# Fitting a nanobody to a helical surface of 3-hydroxybutyryl-CoA dehydrogenase

The site on 3-hydroxybutyryl-CoA dehydrogenase considered here is mostly helical, with leucine, valine and aromatic side chains interspersed among polar groups. A binder has to cover the oily parts closely without stranding polar atoms away from water or from a hydrogen-bonding partner.

The target sequence, which may be one domain of the enzyme: MGPFELNDAVGIDIGFNVFKTLYEGYKDPKFRPPLLMEKMVQAGDLGKKTGKGWYDYTSGEKKPRKDLNL

The starting nanobody: QVQLQESGGGLVQPGGSLRLSCAASGFTGYFLGLGWFRQAPGKEREFVAASLPLVGRTNYADSVKGRFTISTDNAKNTVYLQMNSLNSGDTAVYYCAAQKKFSIHERDERDYDYWGQGTQVTVSS

Modelled complex:
Amino acid sequence: MGPFELNDAVGIDIGFNVFKTLYEGYKDPKFRPPLLMEKMVQAGDLGKKTGKGWYDYTSGEKKPRKDLNL
Amino acid sequence: QVQLQESGGGLVQPGGSLRLSCAASGFTGYFLGLGWFRQAPGKEREFVAASLPLVGRTNYADSVKGRFTISTDNAKNTVYLQMNSLNSGDTAVYYCAAQKKFSIHERDERDYDYWGQGTQVTVSS
């Protein structure tokens, strides 16, 4: 299970807060939350629990998101 | 109740390798912080390695860097420690540990709430 799939399983909101906590603690730019992660939280795309995150789960299977500009 | 169980310890010759495993039970989520610590007779328990799987971060004690590799199988709630080029200074009881809540202080044993019983690693002289 890769980090994006793990993030979807845990929750995008939780992952966003983990990055924020690391950034605030270390002041290292590599821990700055990705902009797309913040936008997904704002849109309510929080991973498996909401049906969409980094991947699309609305079919019941992990599928690529066609509506993400990545 | 969350339980961690180590396995894979044993007797090995200098220069040899071992792979430790740590399986979690009684937990239905995913650990955000996982670590390995060790304690040699008459010494304090010391940090060995840590993994923060969500951000892909690993951290190692200087004494093991380049020789040990921590890894995780998040689907199985399992953490591993591959130990190569073992020497007598590596003889210890090895403990896996997990954070109850996320902490950036992955080297600090006080931020780990779940601990295994330990597995003995002995490097023969």
């Amino acid at each position: 299970m890769g980090p994006f799939e793990l993030n979807d399983a845990v929750g995008i909101d939780i992952g966003f807060n983990v990055f924020k906590t690391l950034y605030e603690g270390y002041k290292d730019p590599k821990f700055r939350p990705p902009l797309l992660m913040e936008k997904m939280v704002q849109a309510g795309d929080l991973g498996k629990k909401t049906g969409k995150g980094w991947y699309d789960y609305t079919s019941g299977e992990k599928k690529p998101r066609k509506d993400l500009n990545l | 109740q969350v339980q961690l169980q180590e396995s894979g310890g044993g007797l090995v010759q200098p220069g040899g390798s071992l792979r430790l495993s740590c399986a979690a039970s009684g937990f239905t989520g995913y650990f955000l912080g996982l670590g390995w610590f060790r304690q040699a007779p008459g010494k304090e328990r010391e940090f060995v390695a840590a993994s923060l799987p969500l951000v892909g971060r690993t951290n190692y004690a200087d004494s093991v860097k380049g020789r040990f590799t921590i890894s995780t199988d998040n689907a199985k709630n399992t953490v591993y420690l591959q130990m190569n080029s073992l020497n007598s200074g590596d003889t210890a009881v090895y403990y896996c540990a997990a954070q109850k809540k996320f902490s950036i202080h992955e080297r600090d044993e006080r931020d780990y709430d779940y601990w295994g019983q330990g597995t003995q690693v002995t490097v023969s002289s």

Residues are numbered sequentially along each chain, rather than by an antibody scheme. All structures and binding outcomes here are computed, not measured. Each mutant is built on, and compared with, the best design so far, called the template.

At the start, the nanobody's CDR1 lies against the target's first residues, up to Val10. CDR2 reaches from the target's Leu6 to its Phe31, and CDR3 covers the stretch from Val18 to Tyr26. All substitutions are in the nanobody.

## 1. Tyr30 to Ser, Val55 to Tyr and Arg57 to Ala

Swapped into the template, these substitutions are predicted to impair binding severely. Originally, Tyr30 in CDR1 covers the target's Met1, Leu6, Ala9 and Val10. In CDR2, Val55 meets the target's Phe19 and Leu22, and Arg57 its Phe31. The mutant cannot be placed reliably, so its contacts are unknown and no single substitution can be blamed.

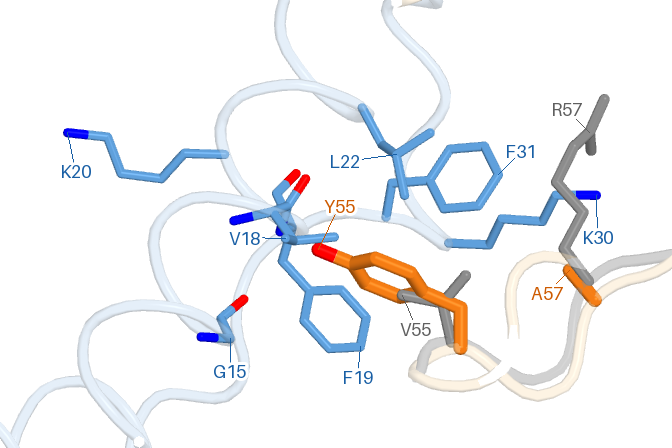
Val55 to Tyr and Arg57 to Ala, overlaid on the template's pose near the target's Phe19, Leu22, Lys30 and Phe31, with old side chains gray, new ones orange and target residues blue. These views use one predicted model apiece and draw its polar contacts as dashes; the text goes by what most predictions agree on, which may be fewer bonds.

## 2. Phe102 to Tyr

When this mutant's binding is modelled, the result is a loss relative to the template. Either ring at this CDR3 position touches the target's Val18, Thr21 and Leu22, though the nanobody's Leu54 now leaves Val18 and gains Val10. The contacts give no clear cause, but the added hydroxyl may be unwelcome on a largely nonpolar patch.

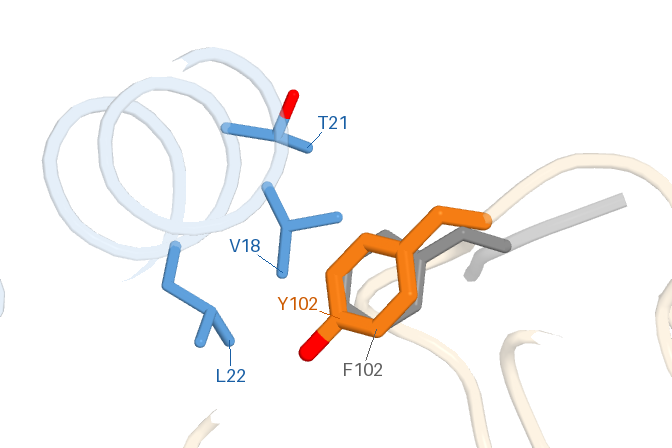
Phe102 to Tyr beside the target's Val18, Thr21 and Leu22.

## 3. Phe102 to Leu

Think of Phe102 to Leu as a predicted downgrade to binding. No trustworthy pose emerges to show where the leucine sits. It is hydrophobic but smaller than phenylalanine and not flat, so the target's Val18, Thr21 and Leu22 may need the ring's shape as well as its oiliness.

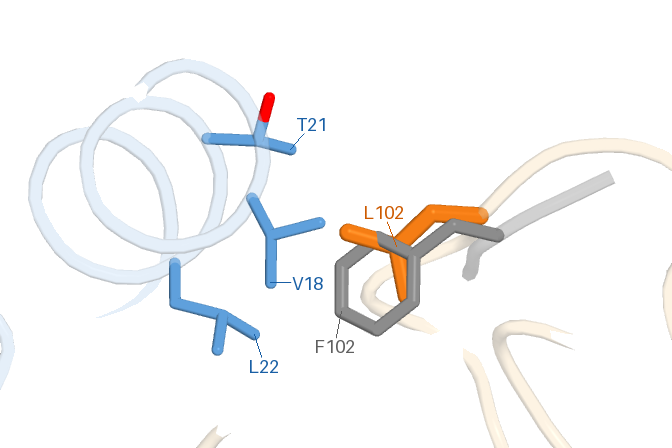
Phe102 to Leu with the target's Val18, Thr21 and Leu22.

## 4. Leu52 to Tyr, Gly56 to Ala and Glu106 to Tyr

Against the target, these substitutions make for a better predicted binder, which becomes the template. In CDR2, Tyr52 rests on the target's Leu22, which Leu52 only grazed, and Ala56 reaches the target's Pro3, where glycine had no steady partner. In CDR3, Tyr106 lies against the target's Tyr26, replacing the glutamate's hydrogen bond.

The nanobody's Leu54 also shifts, leaving the target's Val18, gaining Val10 and Ile14, and forming a backbone hydrogen bond to Asn7. Added nonpolar contact plausibly helps, but the credit cannot yet be divided.

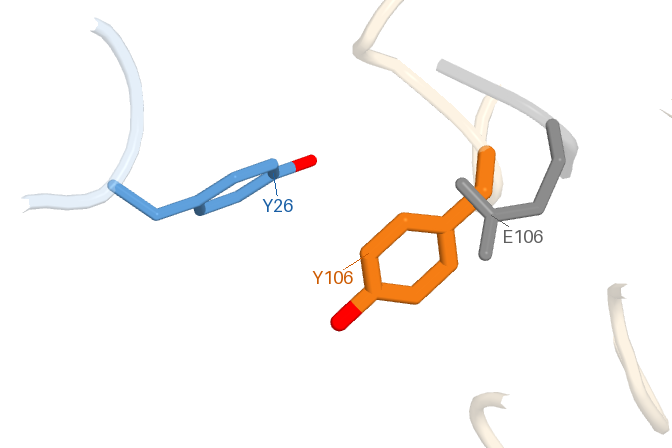
Glu106 to Tyr next to the target's Tyr26.

## 5. Tyr30 to His, Tyr52 to Glu and Ile104 to Val

Together, these substitutions are expected to make the nanobody bind worse. His30 keeps the target's Leu6 and Val10 and adds Met1, but Glu52 scarcely reaches Leu22. In CDR3, the shorter Val104 loses the target's Gly25 while retaining Thr21, Leu22 and a backbone hydrogen bond to Tyr26. Leu54's bond to the target's Asn7 also goes. A carboxylate beside a leucine is a reasonable suspect, although this mutant does not isolate it.

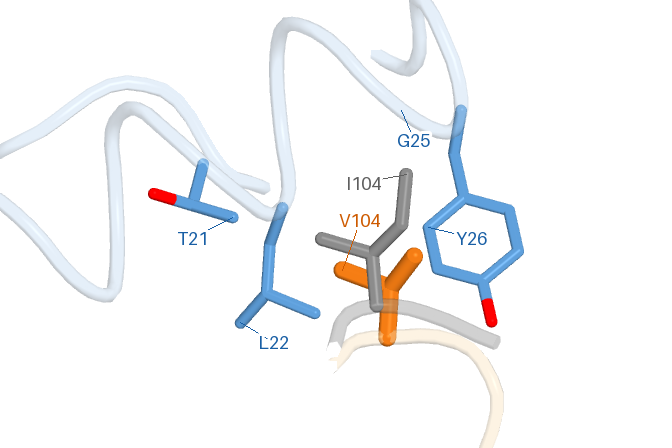
Ile104 to Val among the target's Thr21, Leu22, Gly25 and Tyr26.

## 6. Leu54 to Phe

Introduced into the template, Leu54 to Phe weakens predicted binding. The leucine nestles among the target's Leu6, Asn7, Val10, Ile14 and Gly15. Phenylalanine keeps most of these neighbors and the backbone hydrogen bond, but no longer fits against Asn7. The difference is subtle, and suggests that a rigid ring follows this surface less well than a branched chain.

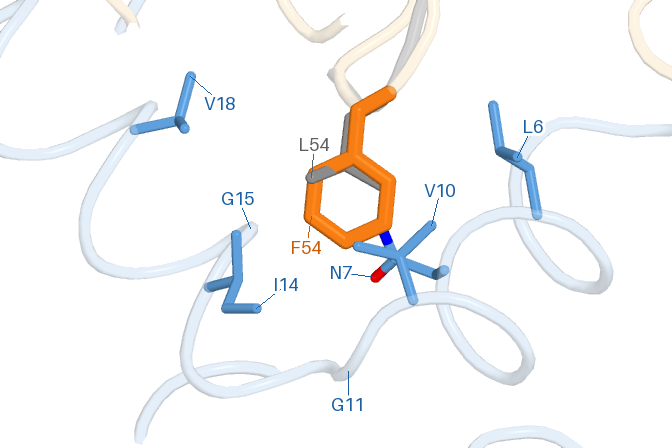
Leu54 to Phe near the target's Leu6, Asn7, Val10, Ile14 and Gly15.

## 7. Ala56 to Ile

Modelling this mutant's binding gives rough parity with the template, so Ala56 stays. Both side chains touch only the target's Pro3, and the gains and losses elsewhere are small. This position apparently has room for extra bulk but offers it nothing further to cover.

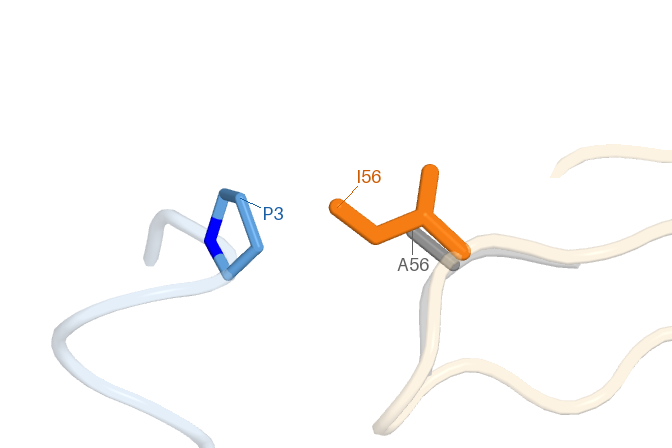
Ala56 to Ile beside the target's Pro3.

## 8. Pro53 to Met

Think of Pro53 to Met as a large downgrade to predicted binding. The proline only brushes the target's Pro3 and Leu6, and methionine is equally tentative at Val10 and Val18. Next door, however, Leu54 loses the target's Gly15 and Asn7, hydrogen bond included. Proline restricts the backbone, so its value may lie in shaping CDR2.

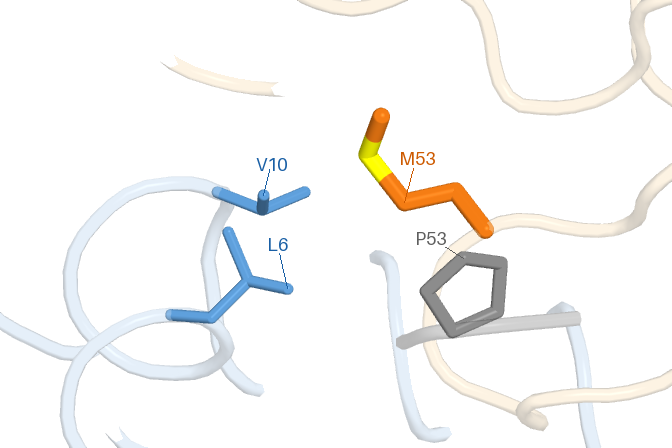
Pro53 to Met near the target's Leu6 and Val10.

## 9. Arg57 to Gln

Against the target, Arg57 to Gln makes for a better binder in the model, and it is carried forward. Glutamine gives up the target's Phe19 but keeps contact with Phe31 and a hydrogen bond to the backbone of Lys30. In the starting pose, the arginine's positive charge sat close to that lysine's own. A neutral amide probably supplies the hydrogen bond without the repulsion.

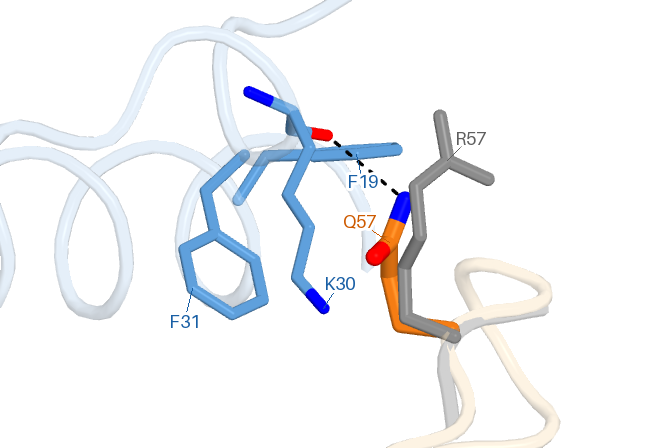
Arg57 to Gln with the target's Phe19, Lys30 and Phe31.

## 10. Tyr52 to Ile

This substitution is computed to make the nanobody bind better, and Ile52 joins the template. Both residues touch the target's Leu22, so the visible differences lie among their neighbors. Val55 gains the target's Leu22, Ala56 its Pro3 and Gln57 its Lys30, while CDR2 lets go of Ile14 and Gly15. A compact, branched hydrophobe may let the loop settle more favorably.

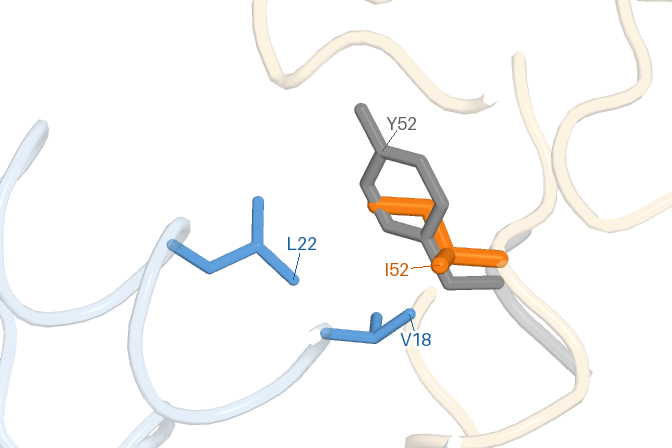
Tyr52 to Ile near the target's Val18 and Leu22.

## 11. Tyr106 to Gln

Swapped into the template, Tyr106 to Gln sharply impairs modelled binding. The tyrosine lies against the target's Leu22 and Tyr26, whereas glutamine finds no lasting partner. CDR2 also loses contact with the target's Pro3 and Lys30, along with its hydrogen bond to Asn7. The ring seems to help steady the wider interface.

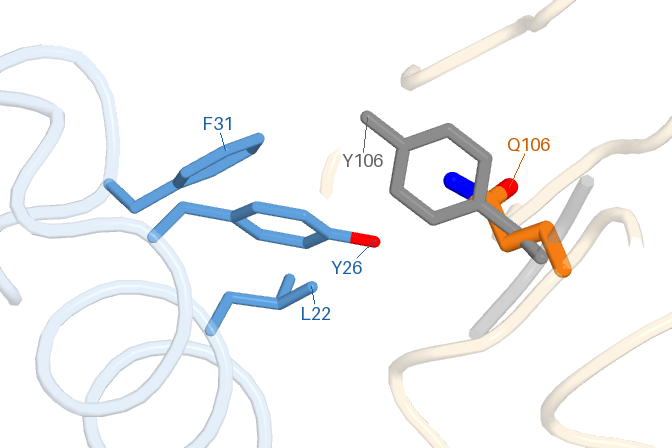
Tyr106 to Gln by the target's Leu22, Tyr26 and Phe31.

## 12. Phe102 to Ala

For this mutant, the binding prediction is a heavy loss relative to the template. Phenylalanine spans the target's Val18 and Leu22, while alanine's methyl group reaches only Val18, probably leaving a gap. With the tyrosine and leucine mutants, this points to a need for a large, flat, wholly nonpolar side chain.

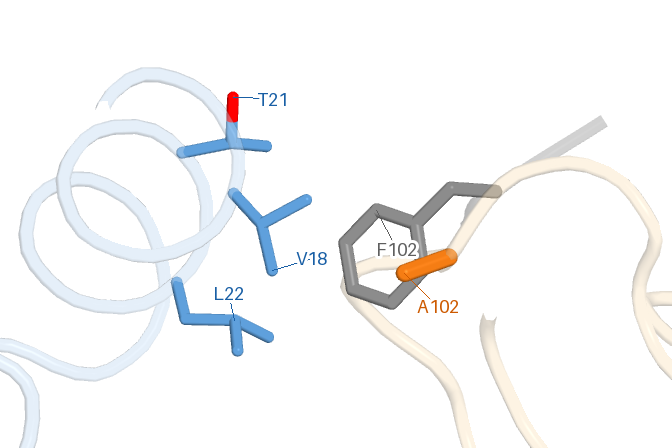
Phe102 to Ala facing the target's Val18, Thr21 and Leu22.

## 13. Ile52 to Thr

Think of Ile52 to Thr as a steep predicted downgrade. Threonine loses the target's Leu22 and merely skims Val18, and CDR2 again gives up Pro3, Lys30 and the hydrogen bond to Asn7. Threonine branches like isoleucine but is shorter and carries a hydroxyl, so branching alone appears insufficient without nonpolar reach.

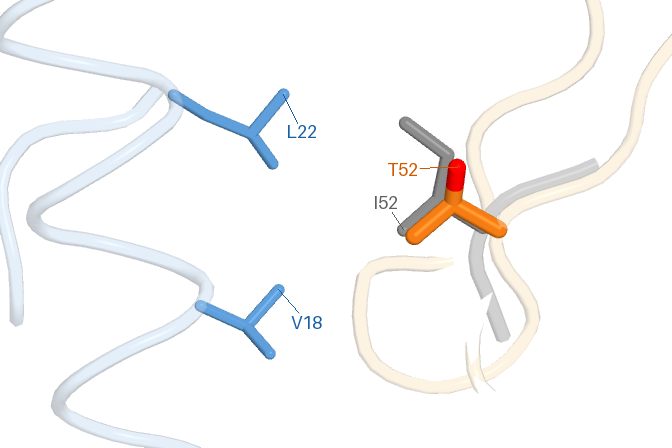
Ile52 to Thr alongside the target's Val18 and Leu22.

## 14. Pro53 to Arg

Against the target, Pro53 to Arg makes for a much worse predicted binder. Arginine makes only glancing contact with the target's Leu6. Leu54 gains the target's Ile14 and Gly15 but loses its hydrogen bond to Asn7, and Ala56 leaves Pro3. Since both nonpolar and charged replacements break that bond, proline's constraint on the loop is the likely common factor.

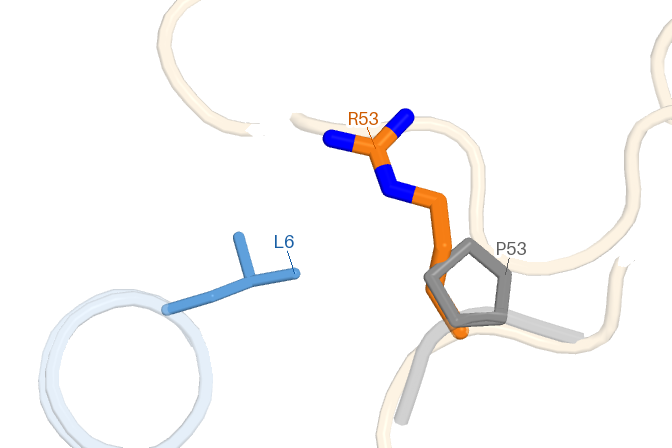
Pro53 to Arg near the target's Leu6.

## 15. Val55 to His

This substitution is expected to make the nanobody bind far worse. Histidine keeps valine's contacts with the target's Phe19, Leu22 and Phe31, and even adds a hydrogen bond to the backbone of Lys30. The contacts therefore do not explain the loss. One possibility is that fitting a larger, polar ring among oily side chains costs more than the bond repays.

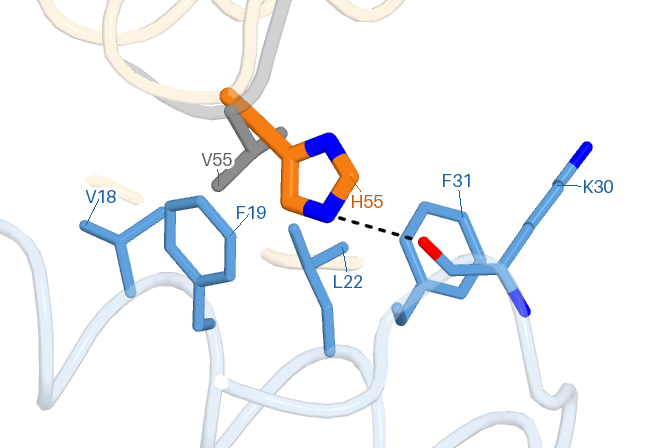
Val55 to His among the target's Phe19, Leu22, Lys30 and Phe31.

## 16. Tyr106 to Glu

Placed in the template, Tyr106 to Glu greatly reduces computed binding. This restores the starting residue, but not its hydrogen bond to the target's Tyr26. Glutamate makes no steady contact, and CDR2 suffers the same losses as with glutamine here. Because acid and amide fare alike, the missing ring probably matters more than charge.

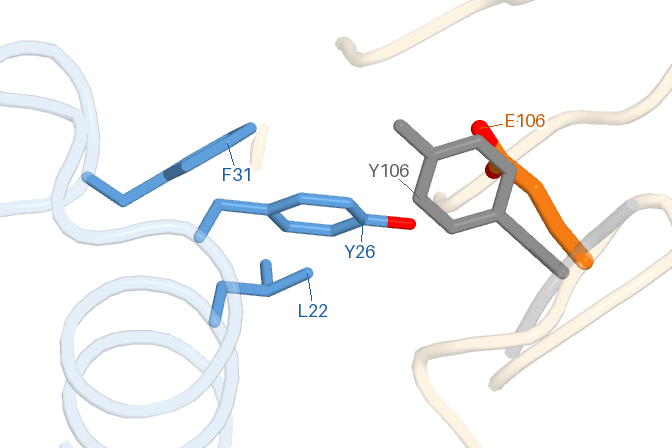
Tyr106 to Glu by the target's Leu22, Tyr26 and Phe31.

## 17. Leu54 to Ser

This mutant's modelled binding shows a large loss relative to the template. Leucine sits against the target's Leu6, Asn7 and Val10, with its backbone hydrogen-bonded to Asn7. Serine makes only faint contacts and loses that bond, while neighboring CDR2 residues release the target's Pro3, Leu22 and Lys30. Leucine's side chain apparently anchors the loop.

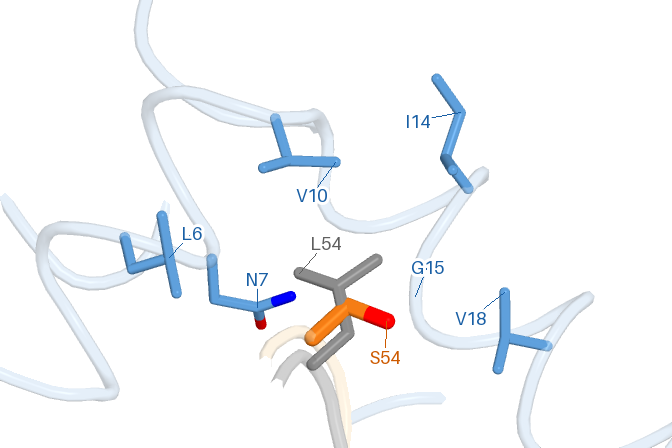
Leu54 to Ser near the target's Leu6, Asn7, Val10 and Val18.

## What this target wants from a binder

The best design comes from mutant 10: QVQLQESGGGLVQPGGSLRLSCAASGFTGYFLGLGWFRQAPGKEREFVAASIPLVAQTNYADSVKGRFTISTDNAKNTVYLQMNSLNSGDTAVYYCAAQKKFSIHYRDERDYDYWGQGTQVTVSS

It differs from the start by Leu52 to Ile, Gly56 to Ala, Arg57 to Gln and Glu106 to Tyr. It is predicted to bind far better, with a confidently modelled interface.

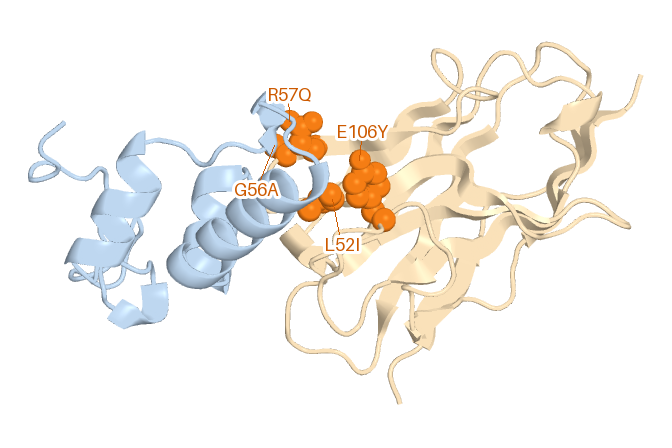
The final complex, with the target pale blue, the nanobody pale orange and side chains that differ from the start as orange spheres.

The predictions favor closely fitted nonpolar side chains around the target's Leu22, which the nanobody's Ile52, Val55, Phe102, Ile104 and Tyr106 all touch. They prefer compact, branched hydrophobes at positions 52 and 55, a plain aromatic ring at 102, and tyrosine at 106 against the target's Tyr26.

Toward the target's Leu6, Asn7 and Val10, they favor leucine at 54, preceded by a proline that seems to hold it in place. Position 56 accepts alanine or isoleucine, and 57 does better with a neutral amide than with a positive charge beside the target's Lys30. The nanobody's Tyr30 and Ile104 also contribute contacts, but are never varied alone, so their requirements are less certain.

The predictions disfavor polar replacements at 52, 54, 55 and 106, a bulky ring at 54, a smaller side chain or added hydroxyl at 102, and the loss of Pro53.